Scientist: Our target is a phosphatidylglycerol/phosphatidylinositol transfer protein from Linnemannia, possibly a single domain of it, and the binder is a 74-residue minibinder.

Target sequence: MKFITAITALATAAAIASAELPPPGNFSSCDSYPKDLALTSFTLSPSPVCIGKKFCYTATGNLSSSIVDGATLSTTVRYLGRLIYNDNANLCDALIAGGHKNCTIPAGPVTLKICREMRPNFLPNVPMKFQASAVNGDGGTLFCQTATNYGVLGC

Starting binder: MLEEINKLRKEIIEILKRNGFEKKYAMAMSILEAYIERAENGELDEGEMEQLLSLTEAFYEHLKKEERKKKAQQ

The two are predicted to dock like this:
Amino acid sequence: MKFITAITALATAAAIASAELPPPGNFSSCDSYPKDLALTSFTLSPSPVCIGKKFCYTATGNLSSSIVDGATLSTTVRYLGRLIYNDNANLCDALIAGGHKNCTIPAGPVTLKICREMRPNFLPNVPMKFQASAVNGDGGTLFCQTATNYGVLGC
Amino acid sequence: MLEEINKLRKEIIEILKRNGFEKKYAMAMSILEAYIERAENGELDEGEMEQLLSLTEAFYEHLKKEERKKKAQQ
């Protein structure tokens, strides 16, 4: 009885949680204003993000001016407008974590891999709004991307 | 912390009923109720409890805002 009851409870809880989550949304631009990185592709790996694990953005597009010192990366997560998670980092550090050898990124066509670690204090499987943005060292916006109904997993 | 979460849960249920919001927020409420049940069973750690309180507060604040919006449209 105890063994069978425990197995049944675990299976039921997992199935219910999985069945009710909306699929992760695709990334789209935060607004209509021009950005220094004219994106053709912006993806997140793994998708969805795992709590407490490494995740990477892959941004492909055309860079209108070089990336300079002092560029920053911001990752935010909101639930119904409330800021739940905020990560601010040096963009160069995130690029090196993604496998770039240095942060000298000239204007022109680029593919950037930008990696960070997610802190482990999220509740999994709650649909939230995920936002990633980067600002160049000169103050210009490199990109701003958002995905709605995005769930973070407990992996 | 659980006492405050349950207070907010009761207020959320009342707002949902008096505005006819139950269908619109059924999924959000189902997720919240599942986590509150786990919290009541002692299955959430302190960090998870803090997150649950924050989410519950956000849902309450959102519903109050939507209620004000509905009244302003009438």
């Amino acid at each position: 009885m105890k063994f069978i009851t425990a197995i049944t409870a675990l299976a039921t809880a997992a199935a219910i949680a999985s069945a009710e989550l909306p699929p992760p949304g695709n990334f789209s631009s935060c607004d209509s204003y021009p950005k220094d990185l004219a994106l053709t592709s912006f993806t997140l790996s793994p998708s969805p993000v795992c709590i407490g694990k490494k995740f990477c953005y892959t941004a492909t597009g055309n860079l209108s001016s070089s990336i300079v010192d002092g560029a920053t990366l911001s990752t935010t997560v909101r639930y119904l407008g409330r800021l739940i998670y905020n990560d601010n980092a040096n963009l160069c550090d995130a690029l090196i974590a993604g496998g770039h050898k240095n942060c000298t990124i000239p204007a022109g066509p680029v593919t950037l891999k930008i990696c960070r670690e997610m802190r482990p204090n999220f509740l999994p499987n709650v649909p939230m709004k995920f936002q990633a943005s980067a600002v160049n060292g000169d103050g210009g916006t490199l990109f701003c991307q958002t995905a709605t109904n995005y769930g973070v997993l407990g992996c | 912390m659980l006492e405050e979460i349950n207070k907010l849960r009761k207020e959320i249920i009342e707002i949902l009923k008096r505005n006819g919001f139950e269908k619109k927020y059924a999924m959000a409420m189902s997720i919240l109720e599942a986590y509150i049940e786990r919290a009541e069973n002692g299955e959430l750690d302190e960090g998870e409890m803090e997150q649950l309180l924050s989410l519950t507060e956000a849902f309450y604040e959102h519903l109050k805002k939507e209620e004000r919006k509905k009244k302003a449209q009438q």

What is the site like?

Colleague: The binder's second and third helices meet a largely hydrophobic patch of target strands and loops, including Tyr79, Leu80, Ile84, Phe122, Leu123, Val126 and Met128, flanked by charged Glu20 and Arg82. Every structure and binding effect we discuss is a computed prediction, not a measurement.

Scientist: The first variant is Y35F/F59Q/E61K. Binder Tyr35 rests on target Leu123 and hydrogen-bonds to the Pro124 backbone, Phe59 covers target Leu80, and Glu61 grazes target Arg82. What happens?

Colleague: It is predicted to be severely damaging compared with the start, and no reliable complex emerges. Losing the tyrosine hydroxyl and putting a polar amide against leucine may both contribute.

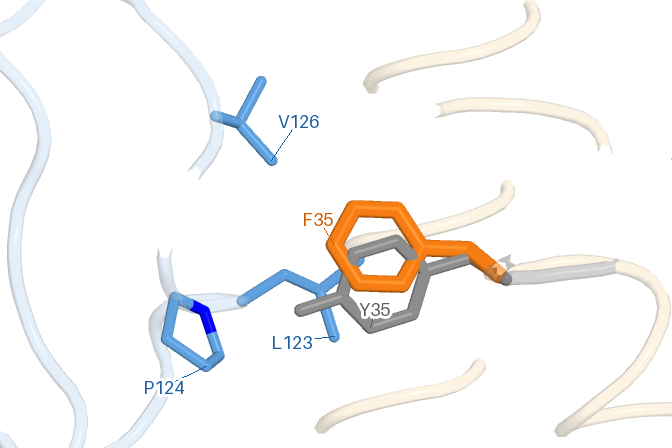
Y35F overlaid on the earlier pose near target Leu123 and Pro124, with the old side chain gray, the new one orange and target residues blue. In every panel, a dashed line is a polar contact in that particular model; the text counts only contacts that most of the models share.

Scientist: What about I31V/E48K/E61K? In the binder, Ile31 touches target Pro127, Glu48 lies against target Leu123, and Glu61 is near target Arg82.

Colleague: That is computed to be strongly unfavorable, leaving the binder's placement uncertain. Valine offers less packing surface, and two charge reversals could repel the target's arginines.

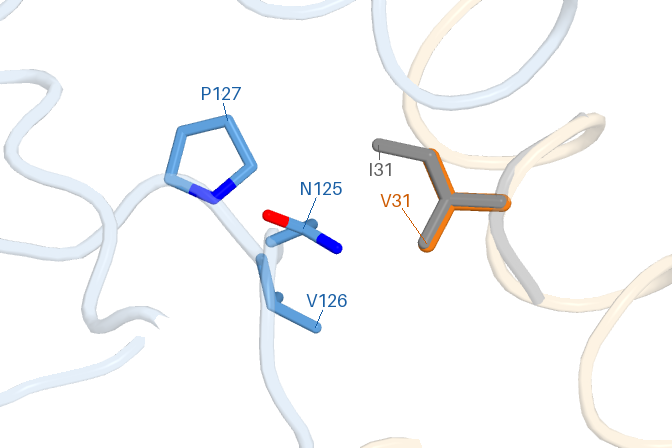
I31V overlaid on the earlier pose, beside target Asn125, Val126 and Pro127.

Scientist: A58L/F59Y changes third-helix neighbors: Ala58, against target Tyr79 and Arg82, and Phe59, against target Leu80. How does it fare?

Colleague: The pair is predicted to be very damaging, with no dependable binding arrangement. Leucine may overfill the alanine's space, or the added hydroxyl may suit Leu80 poorly.

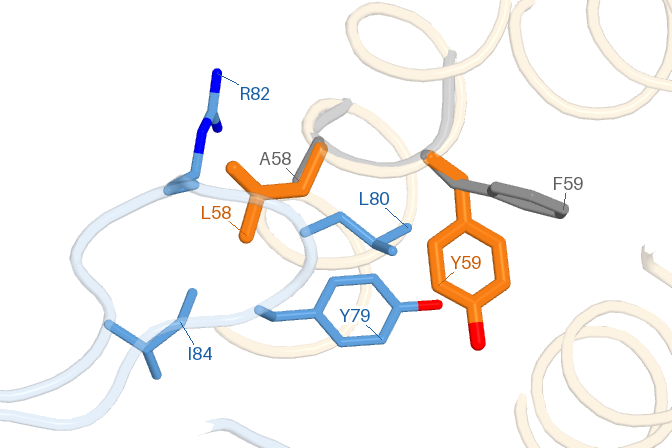
A58L/F59Y overlaid on the earlier pose, with target Tyr79, Leu80 and Arg82.

Scientist: And I31R/F59L, replacing the binder's contacts with target Pro127 and Leu80?

Colleague: It is computed to be highly unfavorable, and the docking is unresolved. Burying arginine's charge could be costly, as could losing the broad phenyl ring.

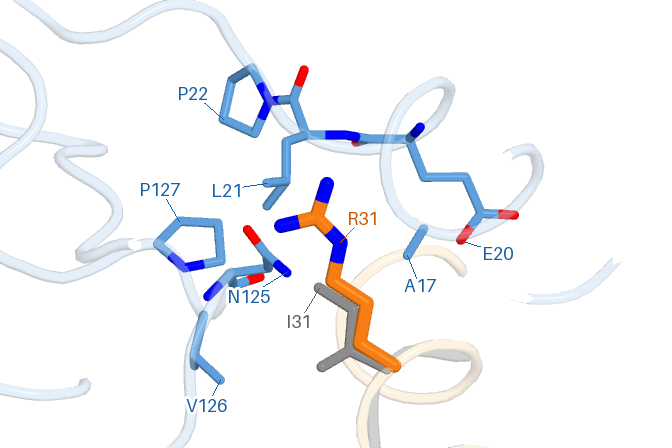
I31R overlaid on the earlier pose, near target Glu20, Pro22 and Pro127.

Scientist: Q51V/A58F/F59I alters binder Gln51, which lies on target Phe122 and Leu123, plus the two residues facing target Tyr79, Leu80 and Arg82. The result?

Colleague: This variant is predicted to be severely damaging and yields no trustworthy complex. Valine and isoleucine branch close to the backbone, which helices tend to disfavor, and phenylalanine may crowd position 58.

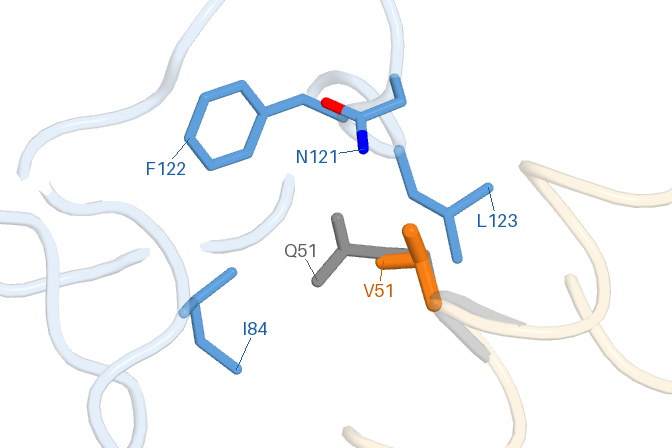
Q51V overlaid on the earlier pose, near target Ile84, Phe122 and Leu123.

Scientist: Consider L55S/E57R. Binder Leu55 sits among target Tyr79, Ile84, Val126 and Met128, while Glu57 forms a salt bridge with target Arg82.

Colleague: The combination is computed to be strongly unfavorable, without a settled placement. Serine probably leaves the hydrophobic pocket underfilled, while arginine would turn attraction into repulsion.

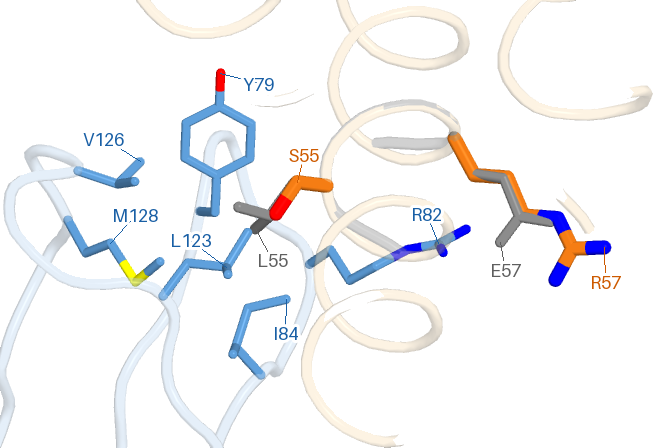
L55S/E57R overlaid on the earlier pose, with target Tyr79, Arg82, Ile84 and Met128.

Scientist: What of E37A/Q51M/S54A? Binder Glu37 has no lasting target contact, Gln51 meets target Phe122 and Leu123, and the Ser54 backbone hydrogen-bonds to target Arg82.

Colleague: It is predicted to be advantageous and replaces the start as the current lead. Met51 keeps both neighbors and adds target Ile84 and Met128. Ala54 only skims target Arg82 and Ile84, Ala37 still makes no steady contact, and binder Glu48 gains target Asn121. Flexible, nonpolar methionine plausibly fits this greasy surface better than glutamine, though its effect is not isolated.

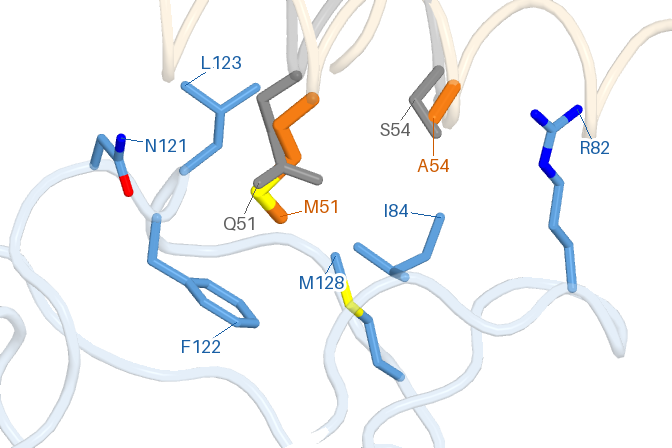
Q51M/S54A with target Arg82, Ile84, Phe122, Leu123 and Met128.

Scientist: On that lead comes A28K/S30K, in the second helix. Ala28 brushes target Tyr79, and Ser30, initially hydrogen-bonded to target Glu20, now has no stable partner.

Colleague: This is computed to be favorable, so both lysines join the current lead. Lys28 lies against target Leu80, while Lys30 contacts target Ile16 and forms a salt bridge with Glu20. Lysine probably suits this mixed surface because it pairs a hydrocarbon stem with a charged tip.

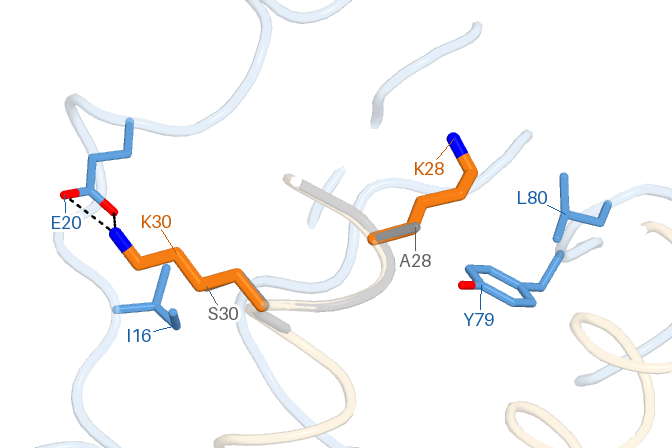
A28K/S30K with the old binder overlaid on the new pose, near target Ile16, Glu20 and Leu80.

Scientist: How about I31Q/A34L/L55F? Binder Ile31 now rests on target Ile16, Ala34 on target Ala14, and Leu55 occupies its pocket.

Colleague: Against the current lead, it is predicted to be very damaging. Gln31 hydrogen-bonds to the target's Asn125 backbone, Leu34 grazes target Leu10, and Phe55 adds target Leu123 to the pocket contacts. However, binder Lys30 loses its salt bridge and Ala58 leaves target Tyr79, suggesting that the bulkier residues shift the helices.

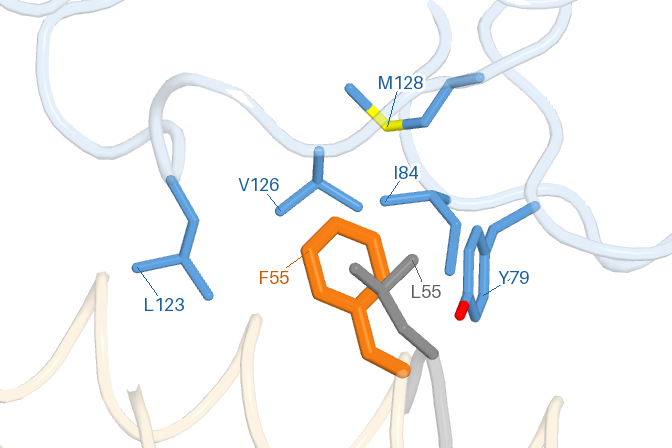
L55F among target Tyr79, Ile84, Leu123, Val126 and Met128.

Scientist: Y35M/E48D/E57S changes binder Tyr35 at target Leu123 and Pro124, Glu48 at target Asn121 and Leu123, and Glu57 at target Arg82. What follows?

Colleague: Together they are computed to be highly unfavorable, with no credible docking. Methionine lacks the hydroxyl, aspartate has less reach, and serine cannot form a salt bridge, so several anchors may go at once.

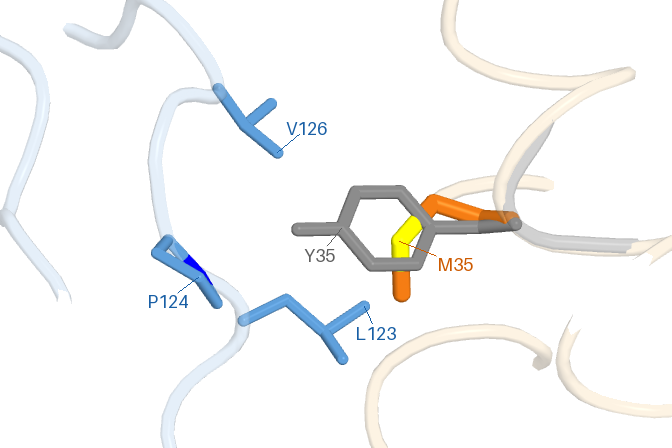
Y35M overlaid on the earlier pose, beside target Leu123, Pro124 and Val126.

Scientist: And L55K/H62F, replacing the pocket leucine and binder His62, which leans on target Leu80?

Colleague: It is predicted to be severely damaging, and the binder docks differently. Lys55 touches target Val135 and hydrogen-bonds to Thr141 and the Gly139 backbone, while Phe62 meets target Asp138. The original pocket likely cannot accommodate a charge.

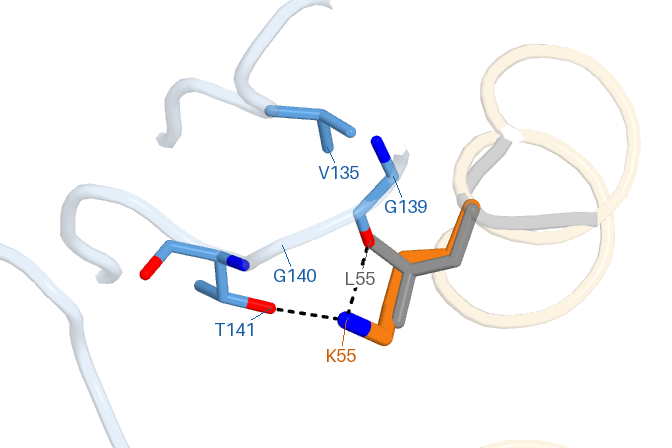
L55K with the old binder overlaid on the new pose, near target Val135, Gly139 and Thr141.

Scientist: In E48F/A54R, binder Glu48 starts against target Asn121 and Leu123, and Ala54 lightly meets target Arg82 and Ile84. How does that compare?

Colleague: It is computed to be unfavorable. Phe48 retains only Leu123, and Arg54 hydrogen-bonds to the target's Leu83 backbone. Binder Ile31 regains target Pro127, but Met27 loses target Glu20 and Met51 loses target Met128. The new contacts seem not to repay the disturbed packing.

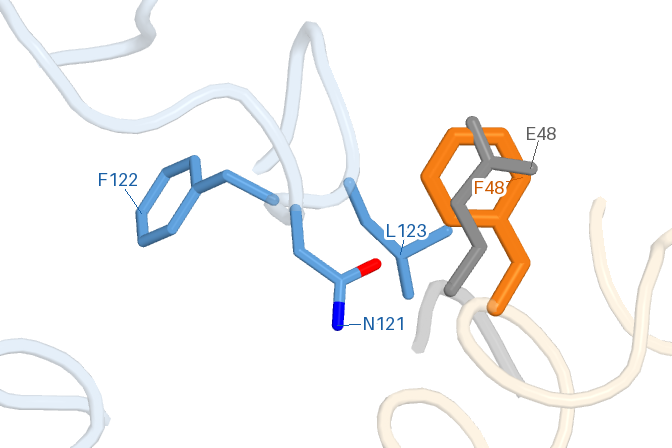
E48F beside target Asn121, Phe122 and Leu123.

Scientist: What does R38L/L55F do? Binder Arg38 only just reaches target Ala14, and Leu55 is in the pocket.

Colleague: The pair is predicted to be very damaging, and no reliable complex appears. Phenylalanine may be too bulky there, although losing the arginine could also matter.

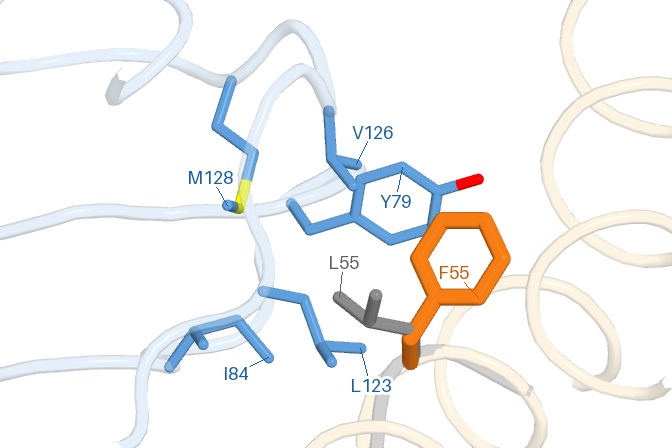
L55F overlaid on the earlier pose, among target Tyr79, Ile84, Val126 and Met128.

Scientist: Take Y35K/L52N/E61Y. Binder Tyr35 and Leu52 both contact target Leu123, Tyr35 also bonds to target Pro124, and Glu61 skims target Arg82.

Colleague: That is computed to be strongly unfavorable, with the placement undetermined. Two polar replacements probably strip Leu123 of its hydrophobic cover.

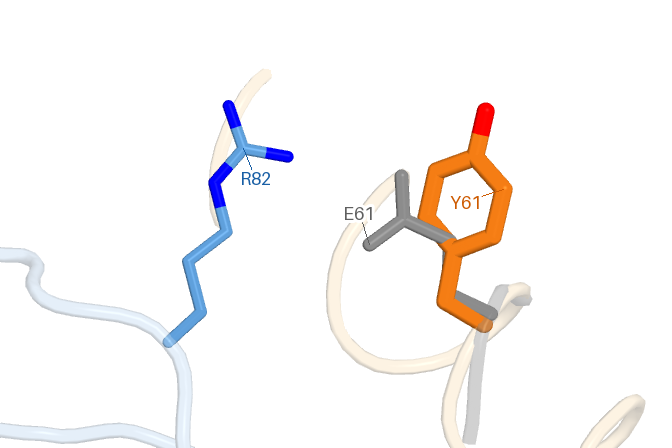
E61Y overlaid on the earlier pose, beside target Arg82.

Scientist: And L52Q/A54K, where binder Leu52 sits on target Leu123 and Ala54 grazes target Arg82 and Ile84?

Colleague: It is predicted to be severely damaging, again without dependable docking. Glutamine may be too polar for Leu123, and lysine would bring positive charge near Arg82.

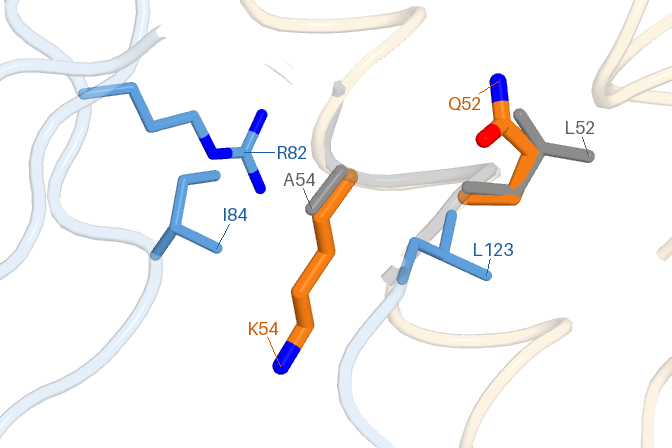
L52Q/A54K overlaid on the earlier pose, with target Arg82, Ile84 and Leu123.

Scientist: L44F/M51S changes Leu44, a binder loop residue brushing target Leu123, and Met51, which spans target Ile84, Phe122, Leu123 and Met128. The outcome?

Colleague: The variant is computed to be highly unfavorable. Phe44 settles onto Leu123, and binder Tyr35 adds packing against target Pro124. Ser51 hydrogen-bonds to the target's Asn121 backbone but keeps only Leu123 of methionine's partners. That lost hydrophobic coverage is the likely cost.

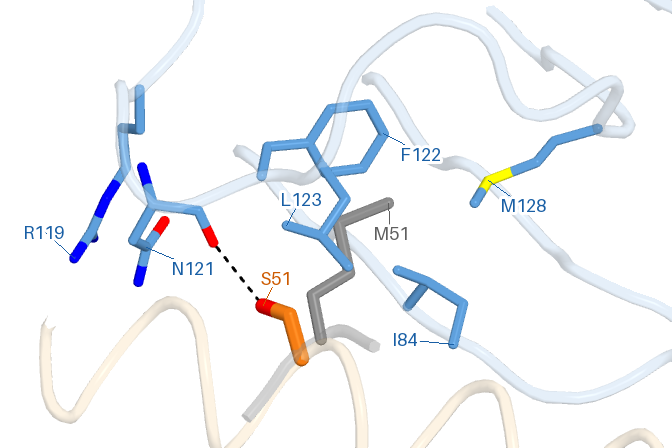
M51S with target Ile84, Asn121, Phe122, Leu123 and Met128.

Scientist: What about M27F/I31F/L55F? Binder Met27 lies along target Glu20, Ile31 on target Ile16, and Leu55 in its pocket.

Colleague: These replacements are predicted to be very damaging, and the arrangement is uncertain. Three rigid rings may keep the helices from seating closely.

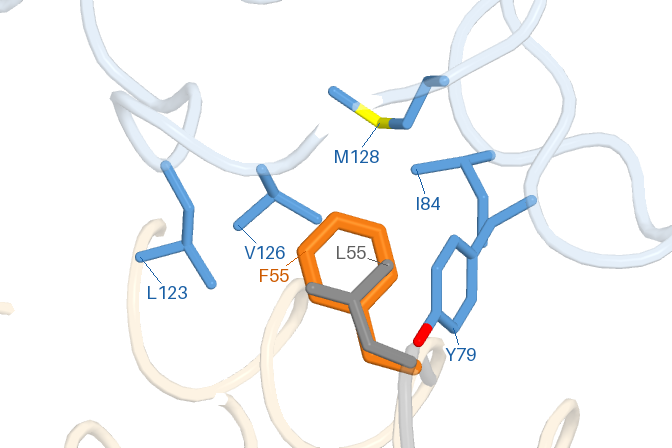
L55F with target Tyr79, Ile84, Val126 and Met128.

Scientist: And K28R/I31L/E61L? Binder Lys28 touches target Leu80, Ile31 touches target Ile16, and Glu61 grazes target Arg82.

Colleague: It is computed to be unfavorable. Arg28 keeps Leu80, Leu31 only skims target Asn125 and Pro127, and Leu61 has no lasting partner. Binder Tyr35 gains packing on target Pro124, but Lys30 slips off Ile16. Uncovering Ile16 may explain the decline.

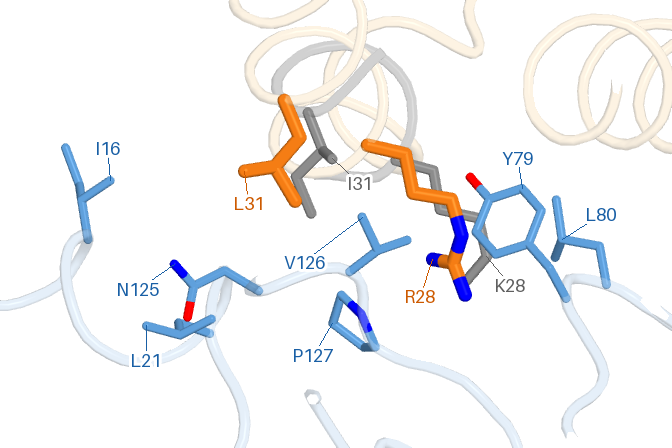
K28R/I31L near target Ile16, Leu80, Asn125 and Pro127.

Scientist: Which design is best overall?

Colleague: The one carrying A28K/S30K/E37A/Q51M/S54A. It is computed to be far more favorable than the start, with a confidently predicted interface.

Final binder: MLEEINKLRKEIIEILKRNGFEKKYAMKMKILEAYIARAENGELDEGEMEMLLALTEAFYEHLKKEERKKKAQQ

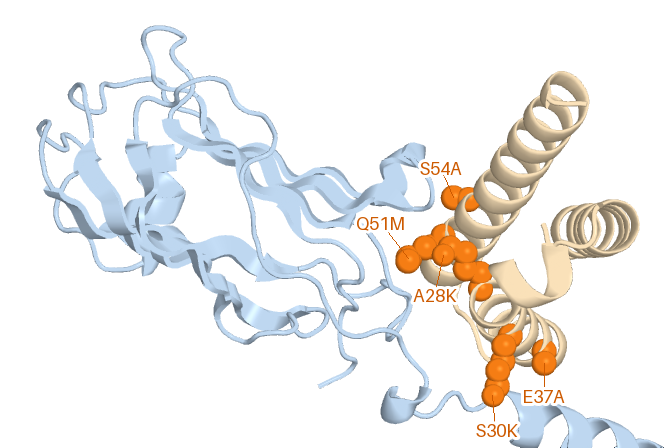
The final complex, with the target pale blue, the binder pale orange and side chains that differ from the start as orange spheres.

Scientist: So what does this target want from a binder?

Colleague: The predictions favor a closely fitted hydrophobic center: binder Leu55 in the pocket of target Tyr79, Ile84, Val126 and Met128, flexible Met51 beside it, and Leu52 and Tyr35 over target Leu123, with the tyrosine also bonding to the target backbone. The best design keeps small Ala58 against target Tyr79, and Phe59 and His62 on target Leu80.

Around that center, they favor complementary charges, binder Lys30 with target Glu20 and binder Glu57 with target Arg82, along with packing from binder Lys28, Ile31 and Glu48. They argue against polar replacements in the center, an aromatic ring at position 55, extra bulk at 58 and positive charge facing Arg82. Since every variant combines replacements, each single-position preference remains an inference.